# Designing an antibody Fv against a TIGR02450 family Trp-rich protein

The target is a TIGR02450 family Trp-rich protein from Gammaproteobacteria: MNQINPKKLLNSKWTAVNPVKKELHFMVTDLLLNEDNEVGECTLEAIMTRRSKVINWQDLKNSAHWLQGWK

The starting Fv, numbered sequentially along each chain: VH: QVQLQESGPGLVKPSETLSLTCTVSGGSIDPNKYVWGWIRQPPGKGLEWIGSILNGRYTLYNPSLKSRVTISVDTSKNQFSLKMNSMTAADTAVYYCARYLIENDTEPNKGPILAIEYWGQGTLVTVSS VL: QSALTQPPSVSGAPGQRVAISCTGSSADPERYASVHWYQQLPRTAPKLLIYGNIKRPSGVPDRFSGSQSGTSASLVITGLQPEDEADYFCQSFDRSLEADVFGTGTKVTVL

Predicted starting complex, target first:
């Protein structure tokens, strides 16, 4: 499990363990708050393609899918 | 300071393959830290992006050139390269290698900033019989 | 595929203000990433002048500024000086093409 401080999530750098479609390195570019004013979702944007997706921020905890940093 | 220097032939015959190398000095090619690219400029004309590479493996190419372009990295030589097949007179240009900076843009709809921070001095490639 | 559109030339006397537009071919504001500007002096390589729409690298005078609105961006030069005579290119990333695209270029002439 990746250890994540949601206060440092914005601008954090991530590497896909199983990259698809030239999308290896990502950056968190936005945070979306839930009803309790806590981080619920975040936007991951691929560095090369600039394609973005909205994920539940806790998905980044899964080290089978995500490495912290650009590795 | 990081410096980029293009090297390769100045003259290429039609239908042949251009092979250019960019040598990086004053810094290293870290495959995970920077994006590296090739840009060209026909004499008296504007700039045309050829392609970029990340991690020595992940490339994007100009769609109009994609079928005949390959960019690769040799970290052991601190170099990256351009190969372009099937050259024609229309490919006569000054060829620049480049290193991008990568920053986070705080505006939600703009994404990461990838701007060309360092340019090589350029090398003229003429395609002529 | 289309380049970003710039006027072919602009001119001004020393001390004046000139502006260069950079316009995308699509009305979709989400199509293009941030805009960067390069100055190319005669017979030299381009040099980064403005990036991320508005940011100036170290060593670029503050008389150069950038802005962006919708699918259009602008480079403004105030206090125009003779050494500003050059070609200027904008550049962005086209998300639909997955490609860097340059503007058509603008020659700035100092009268």
């Amino acid at each position: 499990m990746n250890q994540i401080n949601p206060k440092k999530l914005l601008n954090s750098k991530w590497t896909a363990v199983n990259p698809v479609k030239k999308e290896l390195h990502f950056m968190v570019t936005d945070l979306l708050l839930n009803e309790d004013n806590e981080v619920g979702e975040c936007t991951l944007e691929a560095i090369m393609t600039r394609r973005s997706k909205v994920i539940n921020w806790q998905d980044l905890k899964n080290s089978a899918h995500w490495l912290q940093g650009w590795k | 300071q990081v410096q980029l220097q293009e090297s390769g032939p100045g003259l290429v015959k039609p239908s042949e393959t251009l092979s250019l190398t960019c040598t990086v000095s004053g810094g290293s090619i870290d495959p995970n830290k920077y994006v590296w690219g090739w840009i060209r400029q026909p004499p008296g004309k504007g700039l045309e992006w050829i392609g970029s590479i990340l991690n020595g493996r992940y490339t994007l190419y100009n769609p109009s050139l994609k079928s005949r372009v390959t960019i690769s990295v040799d970290t052991s030589k601190n170099q990256f390269s351009l190969k372009m097949n099937s050259m024609t007179a229309a490919d006569t240009a000054v060829y620049y290698c480049a290193r991008y900076l990568i920053e986070n843009d705080t505006e939600p709809n703009k994404g990461p900033i990838l701007a060309i921070e360092y340019w090589g001095q350029g090398t003229l490639v003429t395609v002529s019989s | 595929q289309s380049a970003l559109t710039q006027p072919p030339s602009v001119s001004g006397a020393p001390g004046q203000r000139v502006a260069i537009s950079c316009t995308g071919s699509s009305a979709d504001p989400e199509r293009y990433a941030s805009v960067h500007w390069y100055q190319q002096l005669p017979r030299t390589a381009p040099k980064l002048l403005i990036y991320g729409n508005i940011k100036r690298p170290s060593g670029v005078p503050d008389r150069f500024s950038g802005s962006q609105s919708g699918t259009s961006a602008s480079l403004v030069i105030t206090g125009l000086q003779p050494e500003d005579e050059a070609d200027y290119f904008c550049q962005s990333f086209d998300r639909s093409l997955e490609a860097d695209v340059f503007g058509t270029g603008t020659k700035v002439t100092v009268l």

All structures and outcomes here are likely but untested predictions from a structural model, not measurements.

## The heavy-chain loops and light-chain position 100

How does heavy-chain N32Y + light-chain D100Y compare with the starting design? It is predicted to be damaging. In CDR-H1, N32 rests against target H25 and K71, whereas tyrosine keeps only K71. In CDR-L3, tyrosine grazes target R50 as aspartate did, but removes a negative charge near that arginine. Either replacement could be responsible. The starting design remains the parent sequence, the best so far and the basis for the next mutant.

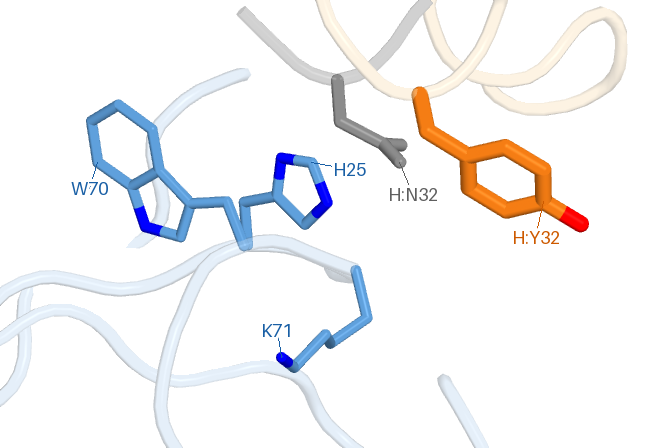
Heavy-chain N32Y near target H25, W70 and K71, with the old side chain gray, the new one orange and target residues blue. Throughout, dashed lines are the polar contacts of just the one model drawn; a bond that most other predictions lack is treated as absent in the text.

What does heavy-chain N55D do in CDR-H2? It is predicted to be tolerated, with no clear change. Aspartate, similar in shape to asparagine, keeps the contact with target L24 and adds H25. Its charge finds no salt-bridge partner, and the parent sequence stays.

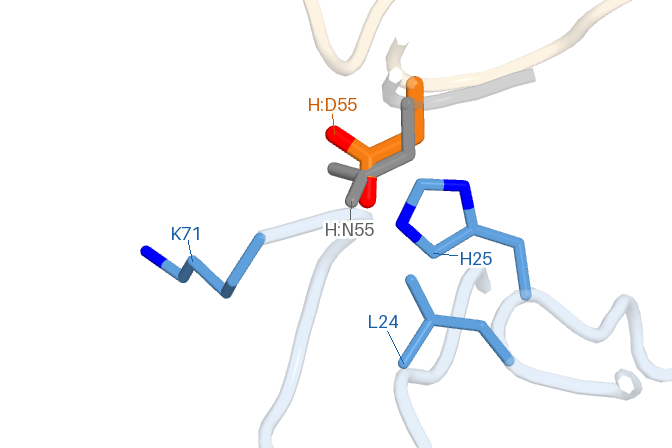
Heavy-chain N55D near target L24, H25 and K71.

How does heavy-chain K33D + light-chain D100E fare? This is a predicted gain and becomes the parent sequence. In CDR-H1, K33 has no lasting target contact, while aspartate forms a salt bridge with target K13 and lies against W70. The longer glutamate at light-chain 100 turns a glancing contact with target R50 into a salt bridge. Charge complementarity is a plausible cause, though the credit cannot be divided.

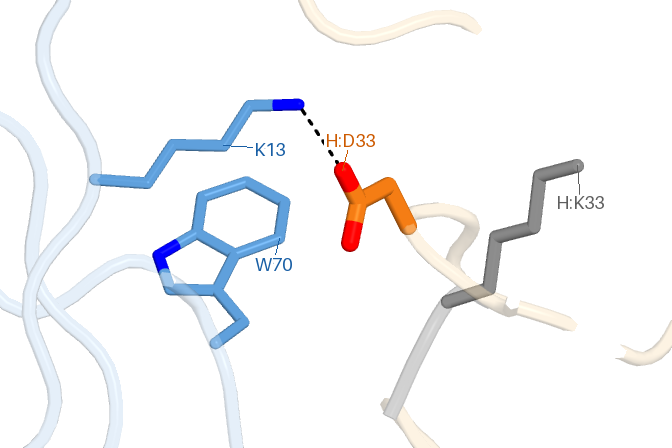
Heavy-chain K33D near target K13 and W70.

What follows from heavy-chain D33Y + Y58F? The result is a predicted loss, so the parent sequence stands. Tyrosine 33 still touches target W70 but gives up the K13 salt bridge. In CDR-H2, removing the hydroxyl of Y58 goes with losing a hydrogen bond to the target K22 backbone, and the ring trades M48 for P19 and L24. This mutant does not separate the effects.

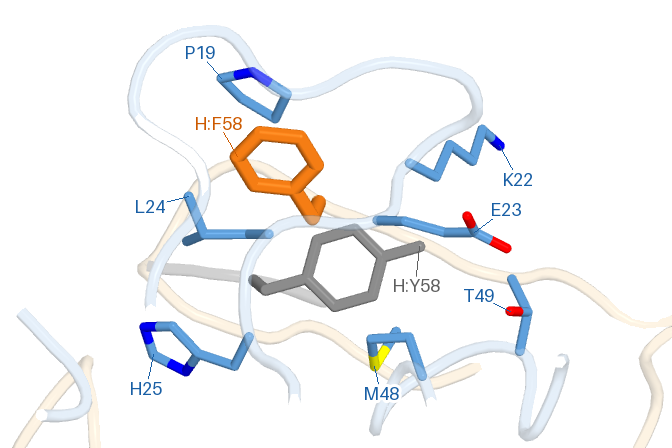
Heavy-chain Y58F near target P19, K22, L24 and M48.

What happens with heavy-chain G111S in CDR-H3? It is predicted to be damaging and is dropped. Serine hydrogen-bonds to target E45, which glycine only brushes. Elsewhere, however, heavy-chain D33 loses target K13, heavy-chain L54 loses W70, and heavy-chain R57 loses the K71 backbone. The local bond may come at the price of a shifted fit.

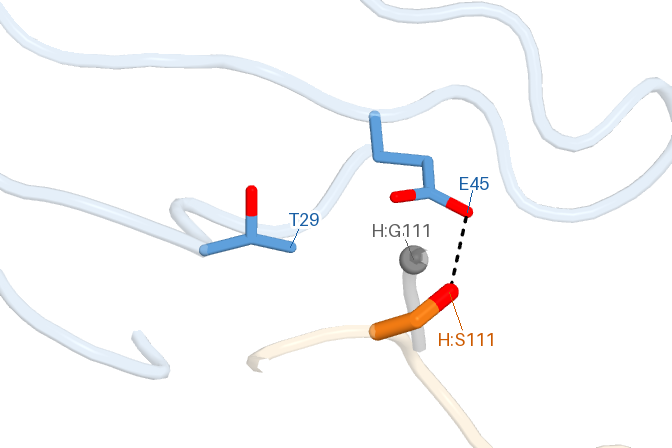
Heavy-chain G111S near target T29 and E45.

## Around target M48

What is the effect of heavy-chain V35A + L60D? The pair brings a large predicted loss and is discarded. V35 in CDR-H1 and L60 in CDR-H2 both pack against target M48. Alanine no longer reaches it, and aspartate puts a charge beside its nonpolar side chain. A new salt bridge from D60 to target K22 apparently cannot compensate.

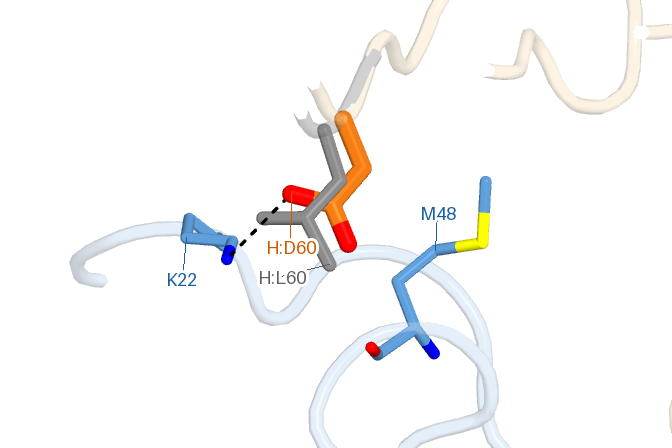
Heavy-chain L60D near target K22 and M48.

How does heavy-chain L60H perform alone? It gives a predicted loss, and leucine stays. Histidine still touches target M48, so the contacts alone offer no explanation. A polar ring probably suits methionine less well than an aliphatic side chain does.

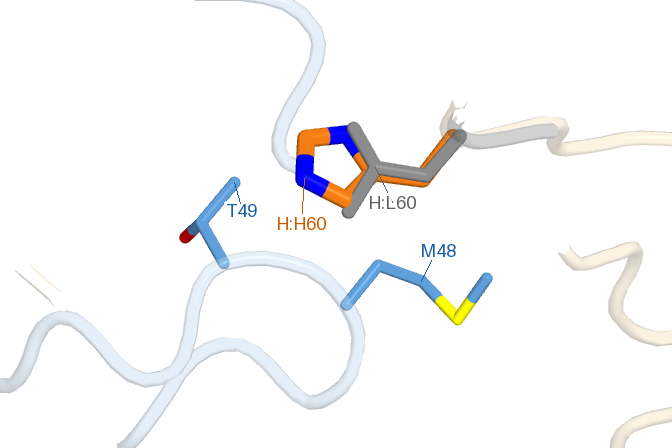
Heavy-chain L60H near target M48 and T49.

Where does heavy-chain L60E + light-chain A33S rank? It is predicted to be damaging and is not kept. Glutamate retains the target M48 contact, and light-chain position 33, in CDR-L1, skims target R50 with either side chain. The serine may contribute, but every polar replacement for L60 is consistent with a preference for nonpolar packing on M48.

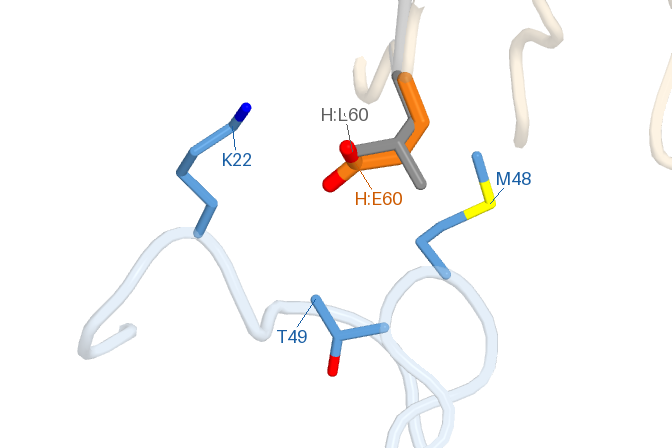
Heavy-chain L60E near target K22, M48 and T49.

What comes of heavy-chain S52L in CDR-H2? The outcome is a predicted loss, leaving the parent sequence unchanged. Leucine packs against target M48, which serine scarcely reaches, but heavy-chain V35 loses its own contact with M48. The leucine may displace existing packing more than it adds any.

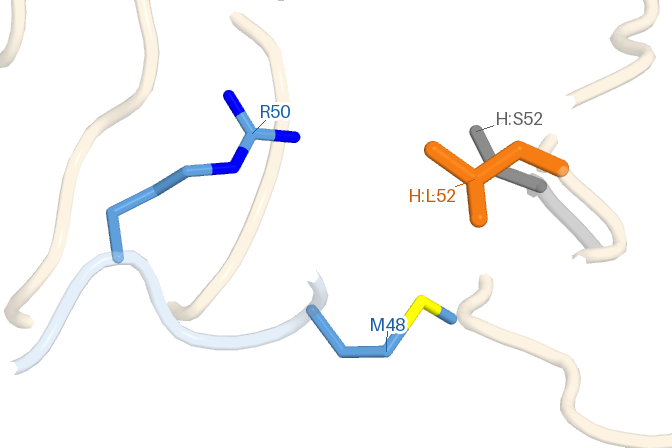
Heavy-chain S52L near target M48 and R50.

## CDR-H3 and CDR-L3

How does heavy-chain L101F + P112V change the design? It is predicted to be advantageous, and both CDR-H3 replacements enter the parent sequence. Position 101 has no persistent target contact before or after. Valine 112 keeps proline's contacts with target E45 and I47, trades T29 for R50, and makes a backbone hydrogen bond to E45. Heavy-chain I102 also gains contact with target I47. Unlike proline, valine has a backbone NH to donate, which may help, though an indirect effect of F101 remains possible.

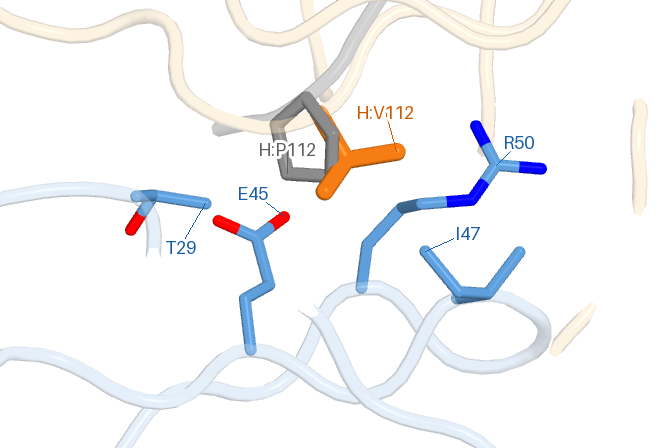
Heavy-chain P112V near target T29, E45, I47 and R50.

What does heavy-chain N104R + L114Y yield? It yields a predicted loss and is set aside. Arginine keeps the hydrogen bond to target N11 and reaches L10, but loses asparagine's bond to the T29 backbone. Tyrosine 114 adds target I47 to leucine's R50 contact, while heavy-chain V112 leaves R50 for M27. The lost backbone bond may matter, but neither replacement is isolated.

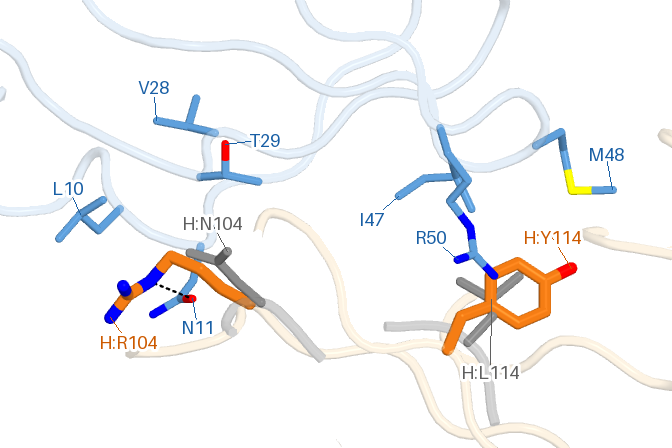
Heavy-chain N104R + L114Y near target L10, N11, T29, I47 and R50.

How does heavy-chain G111S + light-chain R95G compare? It is predicted to be tolerated, without displacing the parent sequence. This time serine only grazes target T29 and E45. Glycine in CDR-L3 gives up arginine's packing on target R50 and its hydrogen bond to that residue's backbone. Removing a positive charge beside R50 might offset those losses.

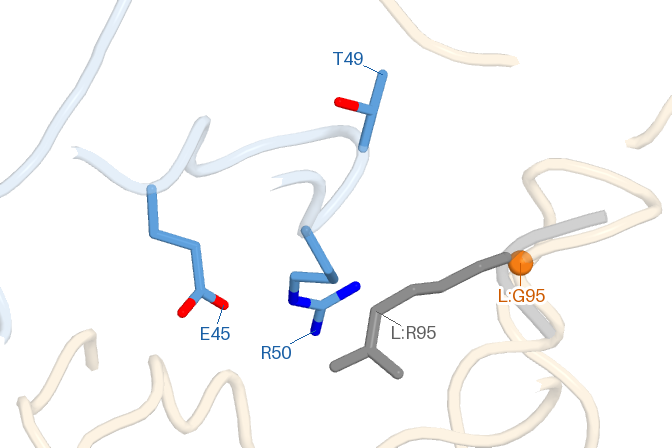
Light-chain R95G near target E45, T49 and R50.

What results from heavy-chain N104H + G111H? The prediction is neutral, so neither is adopted. Histidine 104 preserves the hydrogen bonds to target N11 and the T29 backbone, and also touches L10 and M27. Histidine 111 hydrogen-bonds to target E45, where glycine hardly makes contact. Keeping the T29 backbone bond may be what distinguishes histidine from arginine at 104.

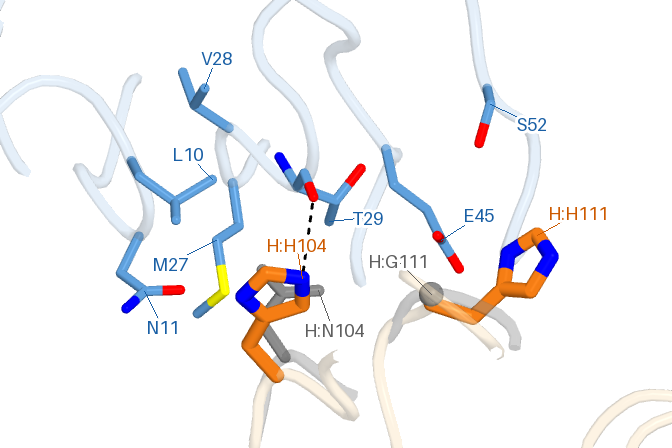
Heavy-chain N104H + G111H near target N11, M27, T29 and E45.

## CDR-H2 and the surrounding loops

What does heavy-chain Y58D do? It produces a predicted gain and becomes the parent sequence. Tyrosine lies against target K22 and M48 and hydrogen-bonds to the K22 backbone. Aspartate keeps M48, packs against L24 and H25, and hydrogen-bonds to both the backbone and side chain of H25. Heavy-chain N55 also gains a hydrogen bond to target H25. A short carboxylate seems to let the loop form a polar network around this histidine.

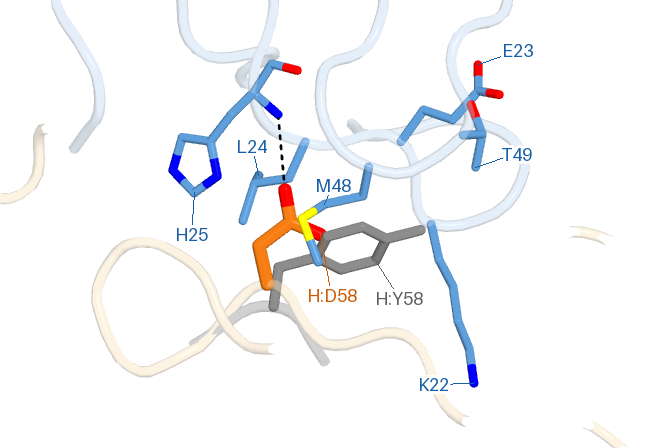
Heavy-chain Y58D near target K22, L24, H25 and M48.

How does light-chain F93V fare in CDR-L3? It is predicted to be tolerated, with no clear benefit, and F93 stays. The smaller valine loses target T49 but keeps R50, while heavy-chain K110 gains a salt bridge with target D30. The aromatic ring appears dispensable.

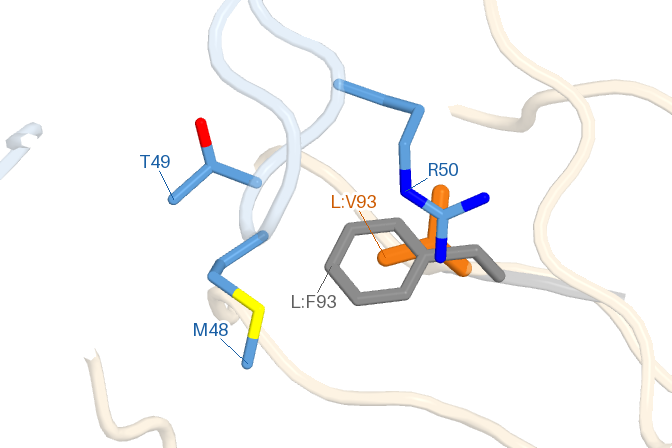
Light-chain F93V near target T49 and R50.

What happens when heavy-chain D33Y is made alone? The predicted outcome is essentially unchanged, and aspartate is retained. Tyrosine replaces the salt bridge to target K13 with packing against the same lysine. The bridge therefore looks optional in this parent sequence, although that does not settle which replacement hurt the earlier D33Y + Y58F mutant.

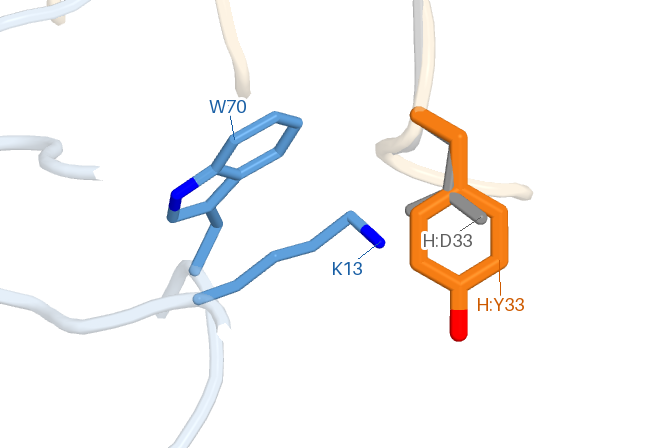
Heavy-chain D33Y near target K13 and W70.

What is the effect of heavy-chain T59A + N109L? The pair is predicted to be tolerated but is not carried forward. Position 59 in CDR-H2 stays at the fringe of target M48. In CDR-H3, leucine cannot make asparagine's hydrogen bond to target D30, and heavy-chain N55 loses its bond to target H25. Neither bond seems essential.

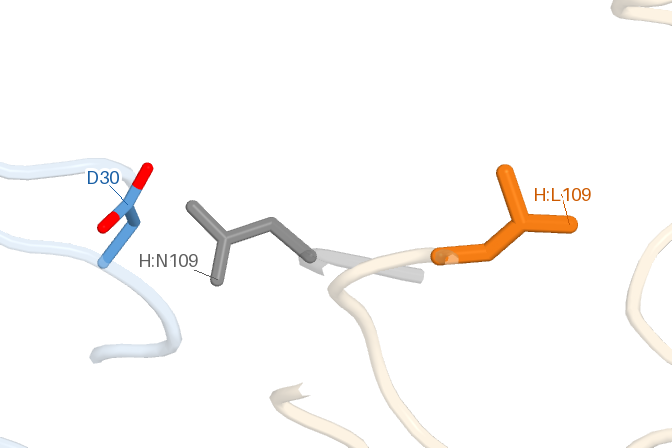
Heavy-chain N109L near target D30.

How does heavy-chain S52Y + I102A compare? There is no clear predicted gain or loss, and the parent sequence stays. Tyrosine 52 packs against target M48, which serine only skims, and hydrogen-bonds to R50. Alanine 102 keeps target W70 but loses I47, and some CDR-H2 hydrogen bonds to H25 disappear. These changes may cancel, and bulk alone need not explain the earlier S52L result.

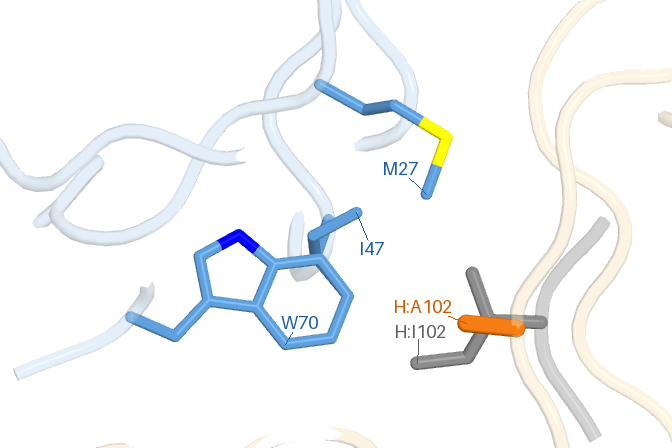
Heavy-chain I102A near target M27, I47 and W70.

## What this target wants

The best design carries heavy-chain K33D + Y58D + L101F + P112V and light-chain D100E, a large predicted gain over the start: VH: QVQLQESGPGLVKPSETLSLTCTVSGGSIDPNDYVWGWIRQPPGKGLEWIGSILNGRDTLYNPSLKSRVTISVDTSKNQFSLKMNSMTAADTAVYYCARYFIENDTEPNKGVILAIEYWGQGTLVTVSS VL: QSALTQPPSVSGAPGQRVAISCTGSSADPERYASVHWYQQLPRTAPKLLIYGNIKRPSGVPDRFSGSQSGTSASLVITGLQPEDEADYFCQSFDRSLEAEVFGTGTKVTVL

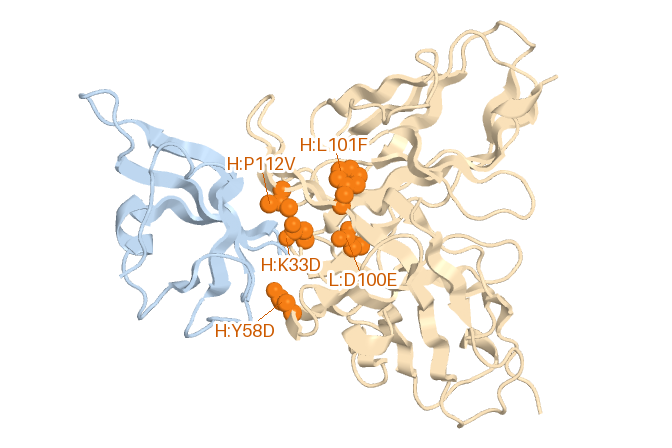
The final complex, with the target pale blue, the binder pale orange and side chains that differ from the start as orange spheres.

The predictions favor nonpolar packing on target I47, M48 and W70, supplied by heavy-chain L54, L60, I102, V112 and L114. Leucine is preferred at heavy-chain 60, and valine at 112, tested only alongside F101, adds a backbone hydrogen bond to target E45.

Around this patch, they favor well-placed polar groups. Heavy-chain D58 at target H25 is the one gain traced to a single replacement. Heavy-chain 104 appears to suit asparagine or histidine, which bond to both target N11 and the T29 backbone. Acidic side chains complement the target's positive charges, with light-chain E100 at R50, light-chain E98 at R51 and heavy-chain D33 at K13, though tyrosine also serves at heavy-chain 33.

The predictions disfavor polar or charged side chains at heavy-chain 60, especially aspartate combined with a shortened V35, and leucine at heavy-chain 52. They also caution against adding a contact at the expense of the surrounding fit, since a new hydrogen bond or salt bridge alone does not ensure a predicted gain.